# Shaping an antibody against an ABM domain

An arginine near the end of a helix stands out in this binding site, its long, charged side chain lying between a hydrophobic patch and a loop. The target is an ABM domain-containing protein from Micromonosporaceae, and the binder is an antibody Fv. All structures and binding outcomes here are computed predictions, and none is measured in the laboratory.

Target sequence: MLTLINEFTVTGDVDEFLAVLEDFNKYMSTQPGSGGYRLLRSTRRPGVFVELADWESAEAHQAAVRSEGFLPLVARLRPLVEKSVPDLYETLRVEETVAG

Starting design: VH: QVQLQESGPGLVKPSETLSLTCTVSGGSISNGISYWGWIRQPPGKGLEWIGSIYYSGRAYYNPSLKSRVTISVDTSKNQFSLKMNSMTAADTAVYYCARERLRPIDNSLLSYTLAFDYWGQGTLVTVSS VL: QSALTQPPSVSGAPGQRVAISCTGSSASIGSGEGVHWYQQLPRTAPKLLIYGNSNRPSGVPDRFSGSQSGTSASLVITGLQPEDEADYFCQSYDKKLNAEVFGTGTKVTVL

Modelled complex:
């Protein structure tokens, strides 16, 4: 399981950004190997958001971004945000709470 | 193969509005991975991006020109257009329309960029009385 | 005006190597937006030569190569030929200006 992390600094209308991102997330969620996502908003920096999206493998993510529906969503989103470079991360540690 | 052709007047009087149209052939303007841009080049000088438009009607402008520029799209005619108000002699230039195509930067497919891959031939617009 | 900086001219003999620099900022070339290069032959429209730092569109000879490091980019022409005599422009997006920005242009002369 890998996590794609993407930071958005919104330069356009935030409501439009959220609507476009919802379409983006709905599409990506239908792709094989998608493990779901979390969208976070910065508590200190207005207009800054982080998306964490899980993928079963790098190959699954590459297949999704090569699919016909992917690039049009990027094109719709791109003018609403400063450009950023997302990256895929592997999980090194997950800490569980030990029942006391 | 996509081709772009500018049309409009070659002479504009000072303070008047420039109106140019770009006709797209060999492909659809309703392309989900392309933007449609206007760029100008004063004689003997460099290139200046004016703005670009997505087929939905969402337009993006050079902030230095934004107050007097409007770009529009007519998908039924496969055309997009430029209006520039309050023309002065400094606006004399060759005006190009161009397709701005979304492309991956590398094989990681994590980053994307927009590049102007097809250009019209350009049309000279002279501002004089 | 926040143009990307290029040398005004470079020259070389046929068969030689020339390099054209393109200098921007952390907000432009340094932002990771990708640097593009255009060739403009006399009295013609620009033609895309390199996109996304180093990618050649179909039909562009491999003697043209691009690279980017930090806030600068470079176009290299090896095996220089007479038909390479043209103006060359770099271009990137500048996220501080929220604008596409072109370089000042470089005239390549083949001696």
């Amino acid at each position: 399981m890998l996590t794609l992390i993407n930071e958005f600094t919104v330069t356009g209308d935030v409501d439009e950004f959220l609507a476009v991102l919802e379409d983006f997330n709905k599409y990506m969620s239908t792709q094989p190997g998608s493990g779901g996502y979390r969208l976070l908003r910065s508590t200190r920096r207005p207009g800054v958001f982080v998306e964490l999206a899980d993928w079963e493998s790098a190959e699954a993510h590459q297949a999704a971004v090569r699919s016909e529906g992917f690039l049009p969503l990027v094109a719709r989103l791109r003018p609403l945000v400063e450009k950023s470079v997302p990256d895929l991360y592997e999980t090194l540690r997950v800490e569980e709470t030990v029942a006391g | 193969q996509v081709q772009l052709q500018e049309s409009g007047p070659g002479l504009v009087k000072p303070s008047e509005t420039l109106s140019l149209t770009c006709t797209v052939s060999g492909g659809s303007i309703s392309n989900g991975i392309s933007y449609w841009g206007w760029i100008r080049q004063p004689p003997g000088k460099g290139l200046e991006w004016i703005g670009s438009i997505y087929y939905s009607g969402r337009a993006y402008y050079n902030p230095s020109l934004k107050s007097r520029v409007t770009i529009s799209v007519d998908t039924s005619k496969n055309q997009f257009s430029l209006k520039m108000n309050s023309m002065t002699a400094a606006d004399t230039a060759v005006y190009y329309c161009a397709r701005e195509r979304l492309r991956p930067i590398d094989n990681s497919l994590l980053s994307y960029t927009l590049a102007f891959d097809y250009w019209g031939q350009g049309t000279l617009v002279t501002v004089s009385s | 005006q926040s143009a990307l900086t290029q040398p005004p001219s470079v020259s070389g003999a046929p068969g030689q190597r020339v390099a054209i620099s393109c200098t921007g900022s952390s907000a432009s070339i340094g932002s990771g937006e990708g640097v593009h290069w255009y060739q403009q032959l006399p009295r013609t429209a620009p033609k895309l030569l390199i996109y996304g730092n180093s990618n050649r569109p179909s039909g562009v000879p491999d003697r043209f190569s691009g690279s980017q490091s930090g806030t600068s980019a470079s176009l290299v022409i090896t095996g220089l030929q007479p038909e390479d005599e043209a103006d060359y422009f770099c271009q990137s997006y500048d996220k501080k200006l929220n604008a596409e920005v072109f370089g000042t242009g470089t005239k390549v002369t083949v001696l």

Numbering is sequential along each chain. Antibody residues carry the prefix VH or VL, and all others belong to the target.

The arginine is Arg78, which starts in a salt bridge with VL Glu33. CDR-H3 covers the hydrophobic patch of Val65, Phe70, Leu71 and Val74, while CDR-H1 and CDR-H2 lie along the helix from Leu71 to Pro79. Each mutant is made from the best design so far and compared with it.

## 1. What follows from VH Tyr54 to Gly, VH Leu102 to Gln and VL Glu33 to Asp?

Predicted binding is reduced, and the model cannot place the mutant reliably. Glycine removes a ring that rests on Ala75 and Arg76. Glutamine puts a polar group where leucine meets Leu71, Val74 and Ala75, and aspartate shortens the acid reaching Arg78 and Lys83. Any of these could be responsible.

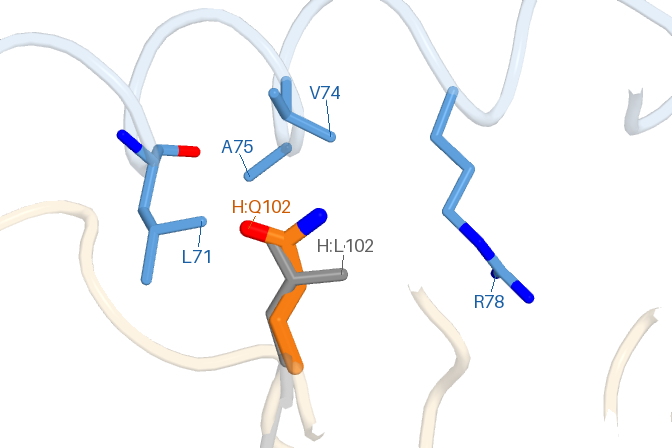
VH Leu102 to Gln, laid onto the earlier pose, shows the old side chain in gray, the new in orange and target Leu71, Val74, Ala75 and Arg78 in blue. Dashes in these pictures mark polar contacts in a single prediction; only those that persist from model to model count as bonds in the text.

## 2. How do VH Gly32 to Tyr and VH Tyr60 to Ser fare?

They bring a large predicted loss, with no dependable pose. VH Gly32 in CDR-H1 skims Leu71, Pro72 and Ala75, so a ring may be awkward there. In CDR-H2, serine gives up the aromatic surface that lies against Pro79.

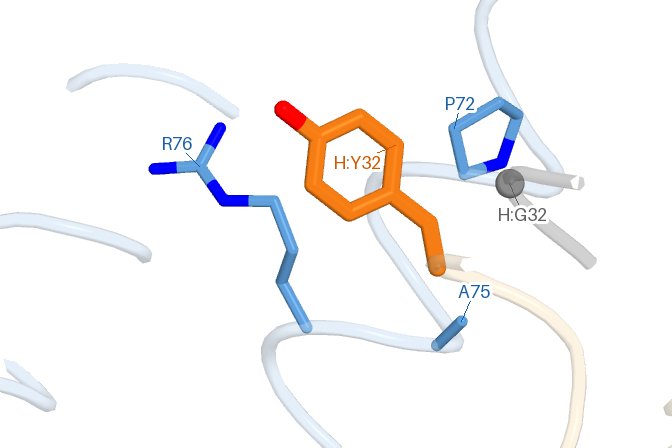
VH Gly32 to Tyr is shown with target Pro72, Ala75 and Arg76.

## 3. What does VH Leu102 to Phe do?

It is expected to reduce affinity sharply, and the binding pose becomes uncertain. This CDR-H3 leucine fits against Leu71, Val74 and Ala75. Phenylalanine is also hydrophobic, so its larger, flatter shape is the likely problem.

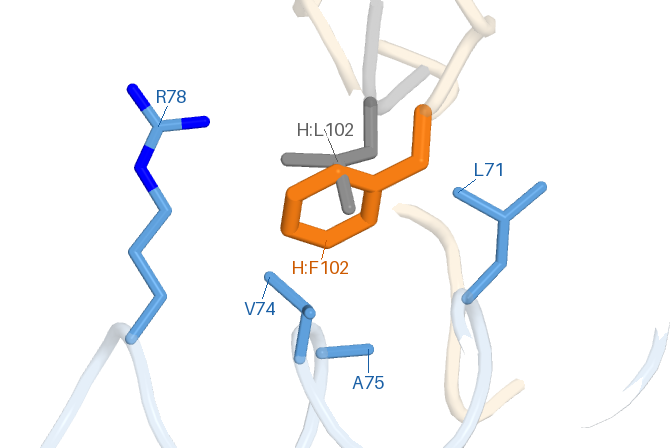
VH Leu102 to Phe is shown with target Leu71, Val74, Ala75 and Arg78.

## 4. What comes of VL Tyr93 to Lys?

The mutant is a better predicted binder and becomes the best design so far. The CDR-L3 tyrosine only grazes Lys83, whereas lysine hydrogen bonds to the backbone of Arg78, apparently outweighing the repulsion between their positive charges. Elsewhere, VH Tyr35 reaches Pro79 and VH Tyr60 bonds to Glu16, while VH Tyr54, VH Leu109 and VH Tyr112 give up some packing.

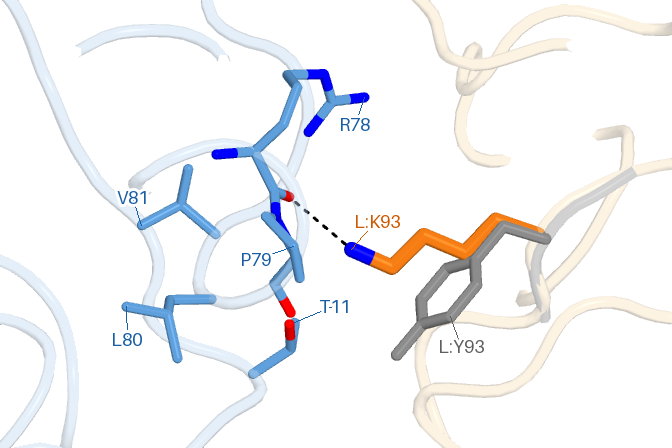
VL Tyr93 to Lys is shown with target Thr11 and Arg78 to Val81, the old binder laid onto the new pose.

## 5. What about VH Leu109 to Ile, VH Tyr112 to Pro and VL Lys93 to Arg?

Predicted binding is greatly reduced, and no trustworthy pose emerges. VH Tyr112 covers Leu71 and Val74, and its backbone bonds to Arg78. Proline removes the aromatic ring and constrains that backbone, making it the main suspect. However, the other mutations alter a light contact with Arg66 and Phe70 and the lysine that bonds to Arg78.

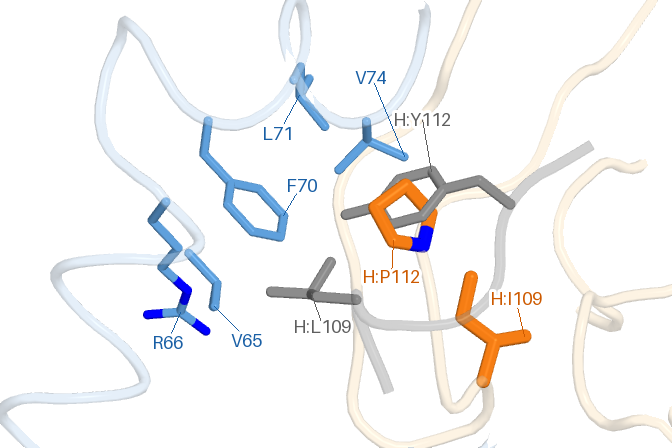
VH Tyr112 to Pro and VH Leu109 to Ile are shown with target Val65, Arg66, Phe70, Leu71 and Val74.

## 6. Where do VH Gly32 to Phe and VH Leu110 to Thr lead?

The pair is far inferior by the score, and its placement is unresolved. Phenylalanine adds bulk close to Pro72 and Ala75, while threonine offers less hydrophobic surface than the leucine lying on Pro86. Their effects cannot be separated.

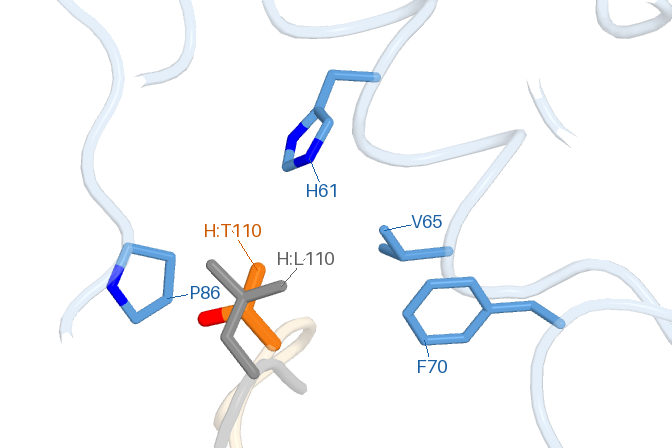
VH Leu110 to Thr is shown with target His61, Val65, Phe70 and Pro86.

## 7. What happens with VH Tyr112 to Phe and VH Leu114 to Asn?

Together they are expected to enhance affinity, and both are kept. Phenylalanine retains the tyrosine's contacts and adds packing against Phe70 and Arg78, suggesting that the hydroxyl is dispensable. Asparagine hydrogen bonds to Arg78, where leucine by now makes no lasting contact.

The light chain adjusts too. VL Lys93 loses its bond, but VL Lys95 bonds to the backbone of Arg78 and Val81, and the VL Gly32 backbone bonds to Lys83.

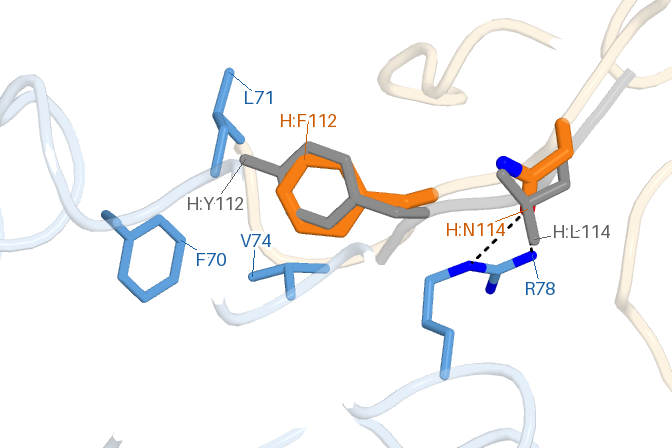
VH Tyr112 to Phe and VH Leu114 to Asn are shown with target Phe70, Leu71, Val74 and Arg78.

## 8. What is the effect of VH Tyr35 to Asp?

A large predicted loss follows, and the model settles on no clear pose. This CDR-H1 tyrosine rests against Ala75 and hydrogen bonds to its backbone. Aspartate is probably too short for either role, and its charge is a poor partner for a backbone carbonyl.

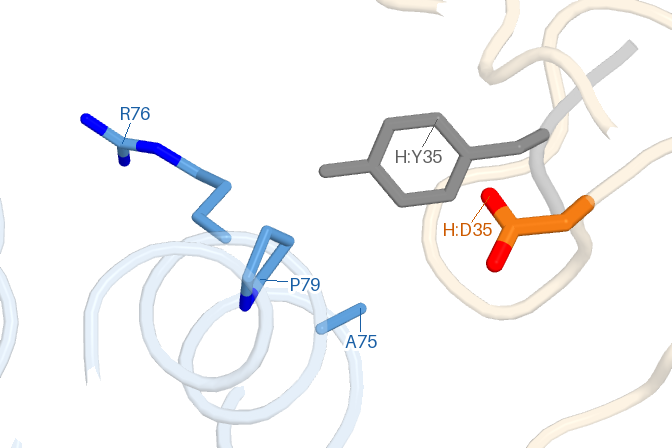
VH Tyr35 to Asp is shown with target Ala75, Arg76 and Pro79.

## 9. How does the design respond to VH Asn107 to Leu and VH Ser108 to Thr?

Predicted binding is improved, and both mutations carry forward. Neither original CDR-H3 residue holds a stable contact. Leucine now lies against Val65 and Arg66, threonine brushes Gln62 and Arg66, and nearby VH Leu110 gains Val65 and Phe70. Wider coverage of the hydrophobic patch plausibly explains the pair's effect.

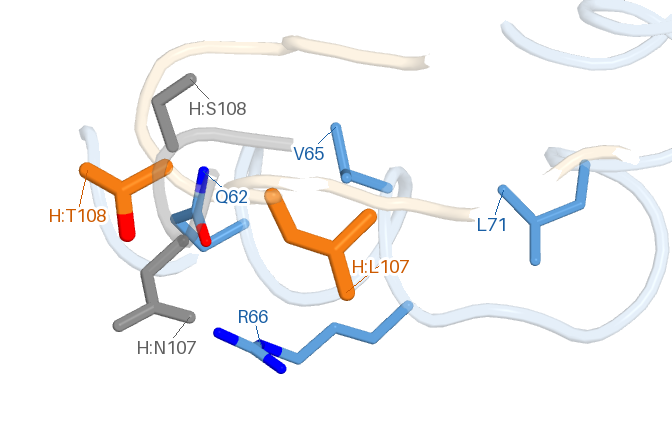
VH Asn107 to Leu and VH Ser108 to Thr are shown with target Gln62, Val65, Arg66 and Leu71, the old binder laid onto the new pose.

## 10. What results from VH Arg101 to Leu, VH Arg103 to Tyr and VL Gly32 to Asp?

This is a predicted gain, and the mutant becomes the best design so far. Direct contacts do not explain it: none of the new residues touches the target consistently, and the VL Gly32 backbone bond to Lys83 disappears. Elsewhere, packing develops between VH Tyr35 and Ala75, VH Tyr60 and Leu80, and VL Lys95 and Glu82. A less positive binder may suit this arginine-rich site, or the loops may simply sit differently.

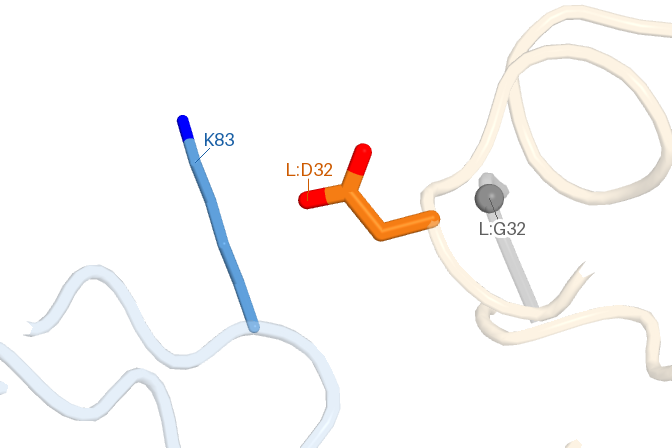
VL Gly32 to Asp is shown with target Lys83.

## 11. What do VH Leu102 to Ile and VH Leu107 to Ile change?

They make a poorer predicted binder. VH Ile102 keeps Val74 and Ala75 but misses Leu71. VH Ile107 keeps Val65 and Arg66 but lacks the backbone bond that leucine now makes to Gln62. Isoleucine branches closer to the backbone, which may spoil the fit at either position.

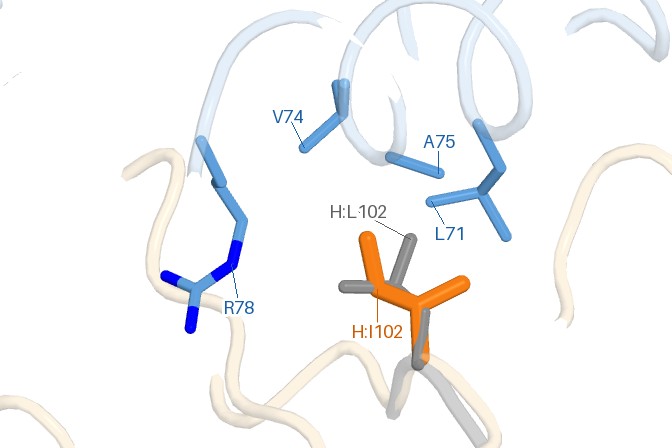
VH Leu102 to Ile is shown with target Leu71, Val74, Ala75 and Arg78.

## 12. How do VH Gly32 to Tyr, VH Tyr35 to His and VH Leu107 to Ile turn out?

Affinity is expected to fall steeply. VH Tyr32 makes firmer contact with Pro72 than glycine does, but histidine loses both the Ala75 backbone bond and the packing against Pro79, probably for lack of reach. Isoleucine again misses the Gln62 bond. VL Lys95 and VL Asn98 also release the target backbone, and new light-chain bonds to Lys83 do not compensate.

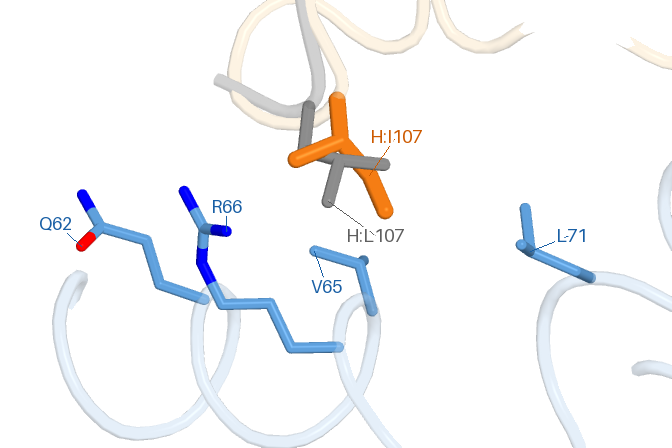
VH Leu107 to Ile is shown with target Gln62, Val65, Arg66 and Leu71.

## 13. What follows from VH Leu102 to Thr and VH Phe112 to Leu?

The mutant is a much poorer predicted binder, and its pose shifts. Threonine leaves Leu71, Val74 and Ala75 to bond with Arg78, while VH Leu112 retains only Val74 of the ring's partners. CDR-H1 loses contacts with Pro72 and Ala75 and moves toward Arg78. Shrinking both side chains seems to remove the hydrophobic anchor that positions the antibody.

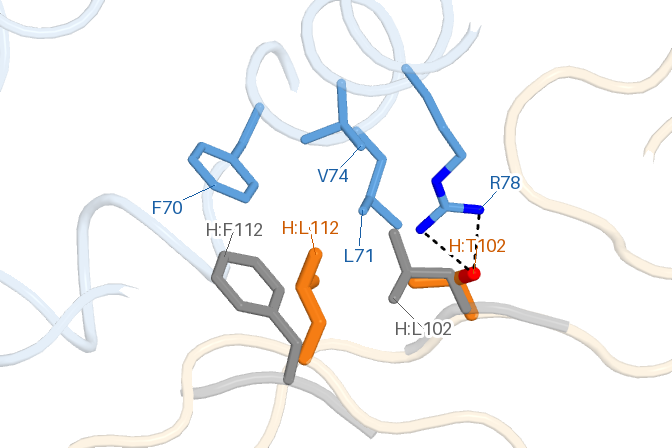
VH Phe112 to Leu and VH Leu102 to Thr are shown with target Phe70, Leu71, Val74 and Arg78, the old binder laid onto the new pose.

## 14. What comes of VH Leu107 to Val, VL Lys93 to Arg and VL Lys95 to Leu?

The result is a large predicted loss. VL Arg93 bonds to Thr11 and the backbone of Arg78, Pro79 and Val81, where lysine has only slight contact. However, valine keeps Val65 alone, losing Arg66 and Gln62, and VL Leu95 still meets Glu82 but cannot bond to Val81. VL Asn98 also lets go of Pro79. These losses may outweigh the added hydrogen bonds.

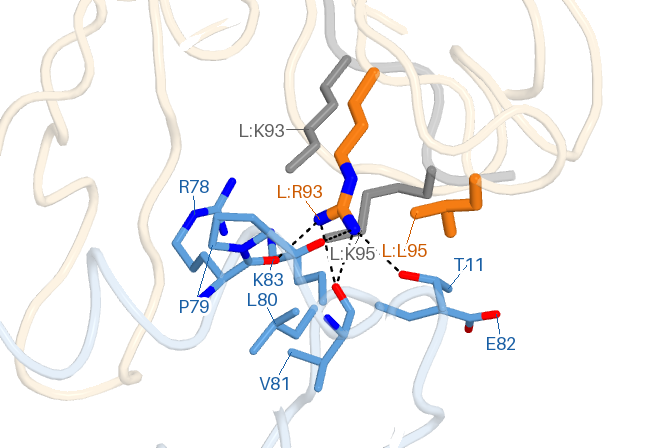
VL Lys93 to Arg and VL Lys95 to Leu are shown with target Thr11 and Arg78 to Lys83.

## 15. What happens with VH Leu110 to Tyr and VL Lys95 to Asn?

Predicted binding drops markedly. Tyrosine keeps the leucine's contacts with Val65, Phe70 and Pro86 and adds a hydrogen bond to His61. Its bulk may displace the loop, since VH Leu107 loses its Gln62 bond. The shorter asparagine still touches Glu82 but misses the Val81 backbone. The contacts only partly explain so large a drop.

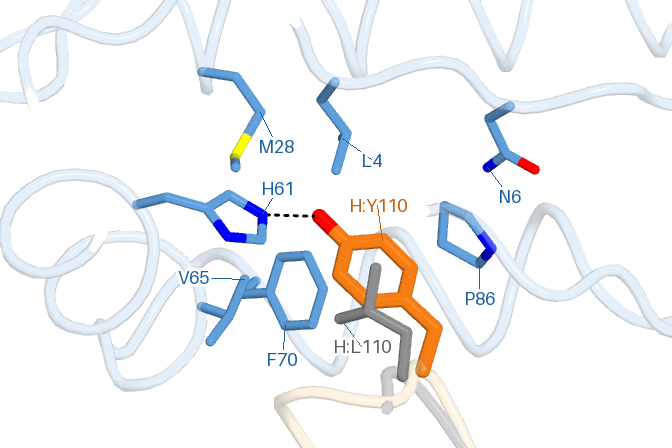
VH Leu110 to Tyr is shown with target residues including His61, Val65, Phe70 and Pro86.

## 16. What does VH Tyr60 to Asn do?

It is inferior by the score. Tyrosine spreads over Pro79 and Leu80, whereas asparagine only grazes Pro79. VH Tyr35 also loses its packing against Ala75, and VL Asn98 its bond to Pro79. A broad side chain appears to suit this helix end, consistent with the earlier serine mutant.

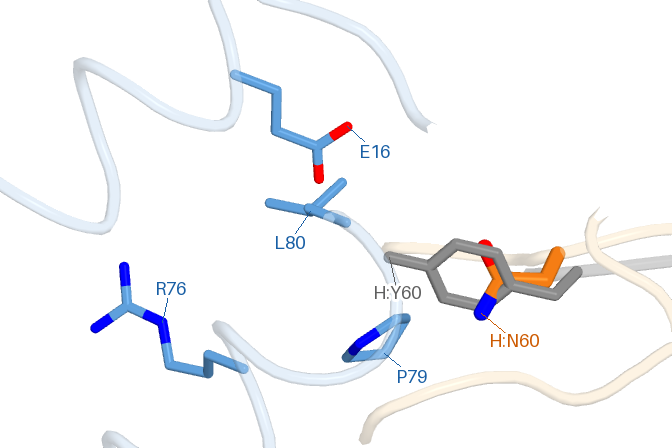
VH Tyr60 to Asn is shown with target Glu16, Arg76, Pro79 and Leu80.

## 17. How do VH Leu102 to Met and VH Thr108 to Ser fare?

They are expected to reduce affinity substantially. Methionine reaches the same Leu71, Val74 and Ala75 as leucine, and serine loses only a faint touch on Gln62, so direct contacts explain little. The effect may be indirect, as VH Leu107 loses Gln62 and Arg66, and VH Tyr60 loses Leu80.

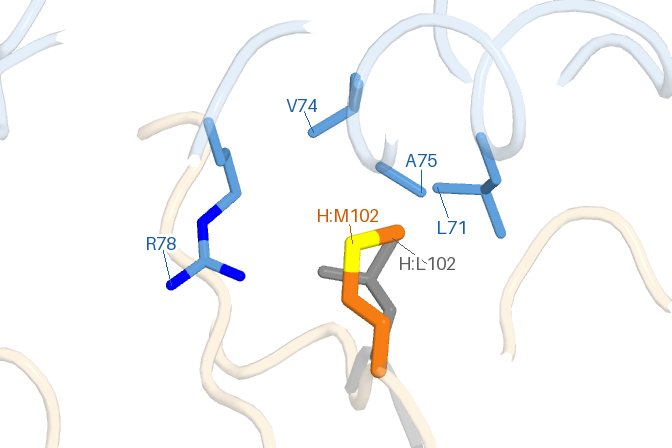
VH Leu102 to Met is shown with target Leu71, Val74, Ala75 and Arg78.

## The final design

Mutant 10 is the best overall, a far better predicted binder than the starting design, with a confidently modelled interface. It carries VH Leu101, VH Tyr103, VH Leu107, VH Thr108, VH Phe112, VH Asn114, VL Asp32 and VL Lys93.

Final design: VH: QVQLQESGPGLVKPSETLSLTCTVSGGSISNGISYWGWIRQPPGKGLEWIGSIYYSGRAYYNPSLKSRVTISVDTSKNQFSLKMNSMTAADTAVYYCARELLYPIDLTLLSFTNAFDYWGQGTLVTVSS VL: QSALTQPPSVSGAPGQRVAISCTGSSASIGSDEGVHWYQQLPRTAPKLLIYGNSNRPSGVPDRFSGSQSGTSASLVITGLQPEDEADYFCQSKDKKLNAEVFGTGTKVTVL

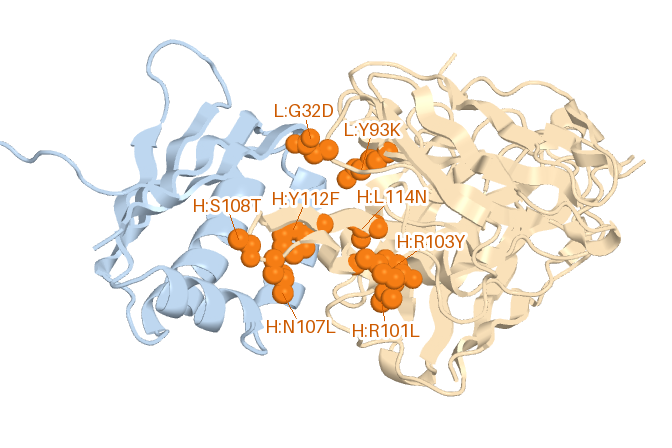
The final complex shows the target in pale blue, the binder in pale orange and the side chains that differ from the start as orange spheres.

## What this target wants

The predictions favor a closely fitted hydrophobic CDR-H3. VH Leu102 and VH Phe112 cover the helix around Leu71 and Val74, while VH Leu107 and VH Leu110 extend over Val65, Arg66, Phe70 and Pro86. Every mutant replacing VH Leu102 scores lower, although only phenylalanine is tested alone.

Around that core, the predictions favor tyrosine at VH 35, for its reach to the Ala75 backbone, and at VH 60, for covering Pro79 and Leu80. Polar partners suit the charged residues: VH Asn114 and VL Glu33 meet Arg78, and VH Arg58 pairs with Glu16. In CDR-L3, VL Lys95 and VL Asn98 bond to the target backbone. Lysine is preferred to tyrosine at VL 93, though its own bond does not persist.

The predictions argue most directly against phenylalanine at VH 102 and short polar residues at VH 35 or VH 60. Rings at VH 32, isoleucine or valine at VH 107, and replacements of VL Lys95 also accompany predicted losses, but only in combination with other mutations. Extra hydrogen bonds do not rescue mutants that disturb the existing fit.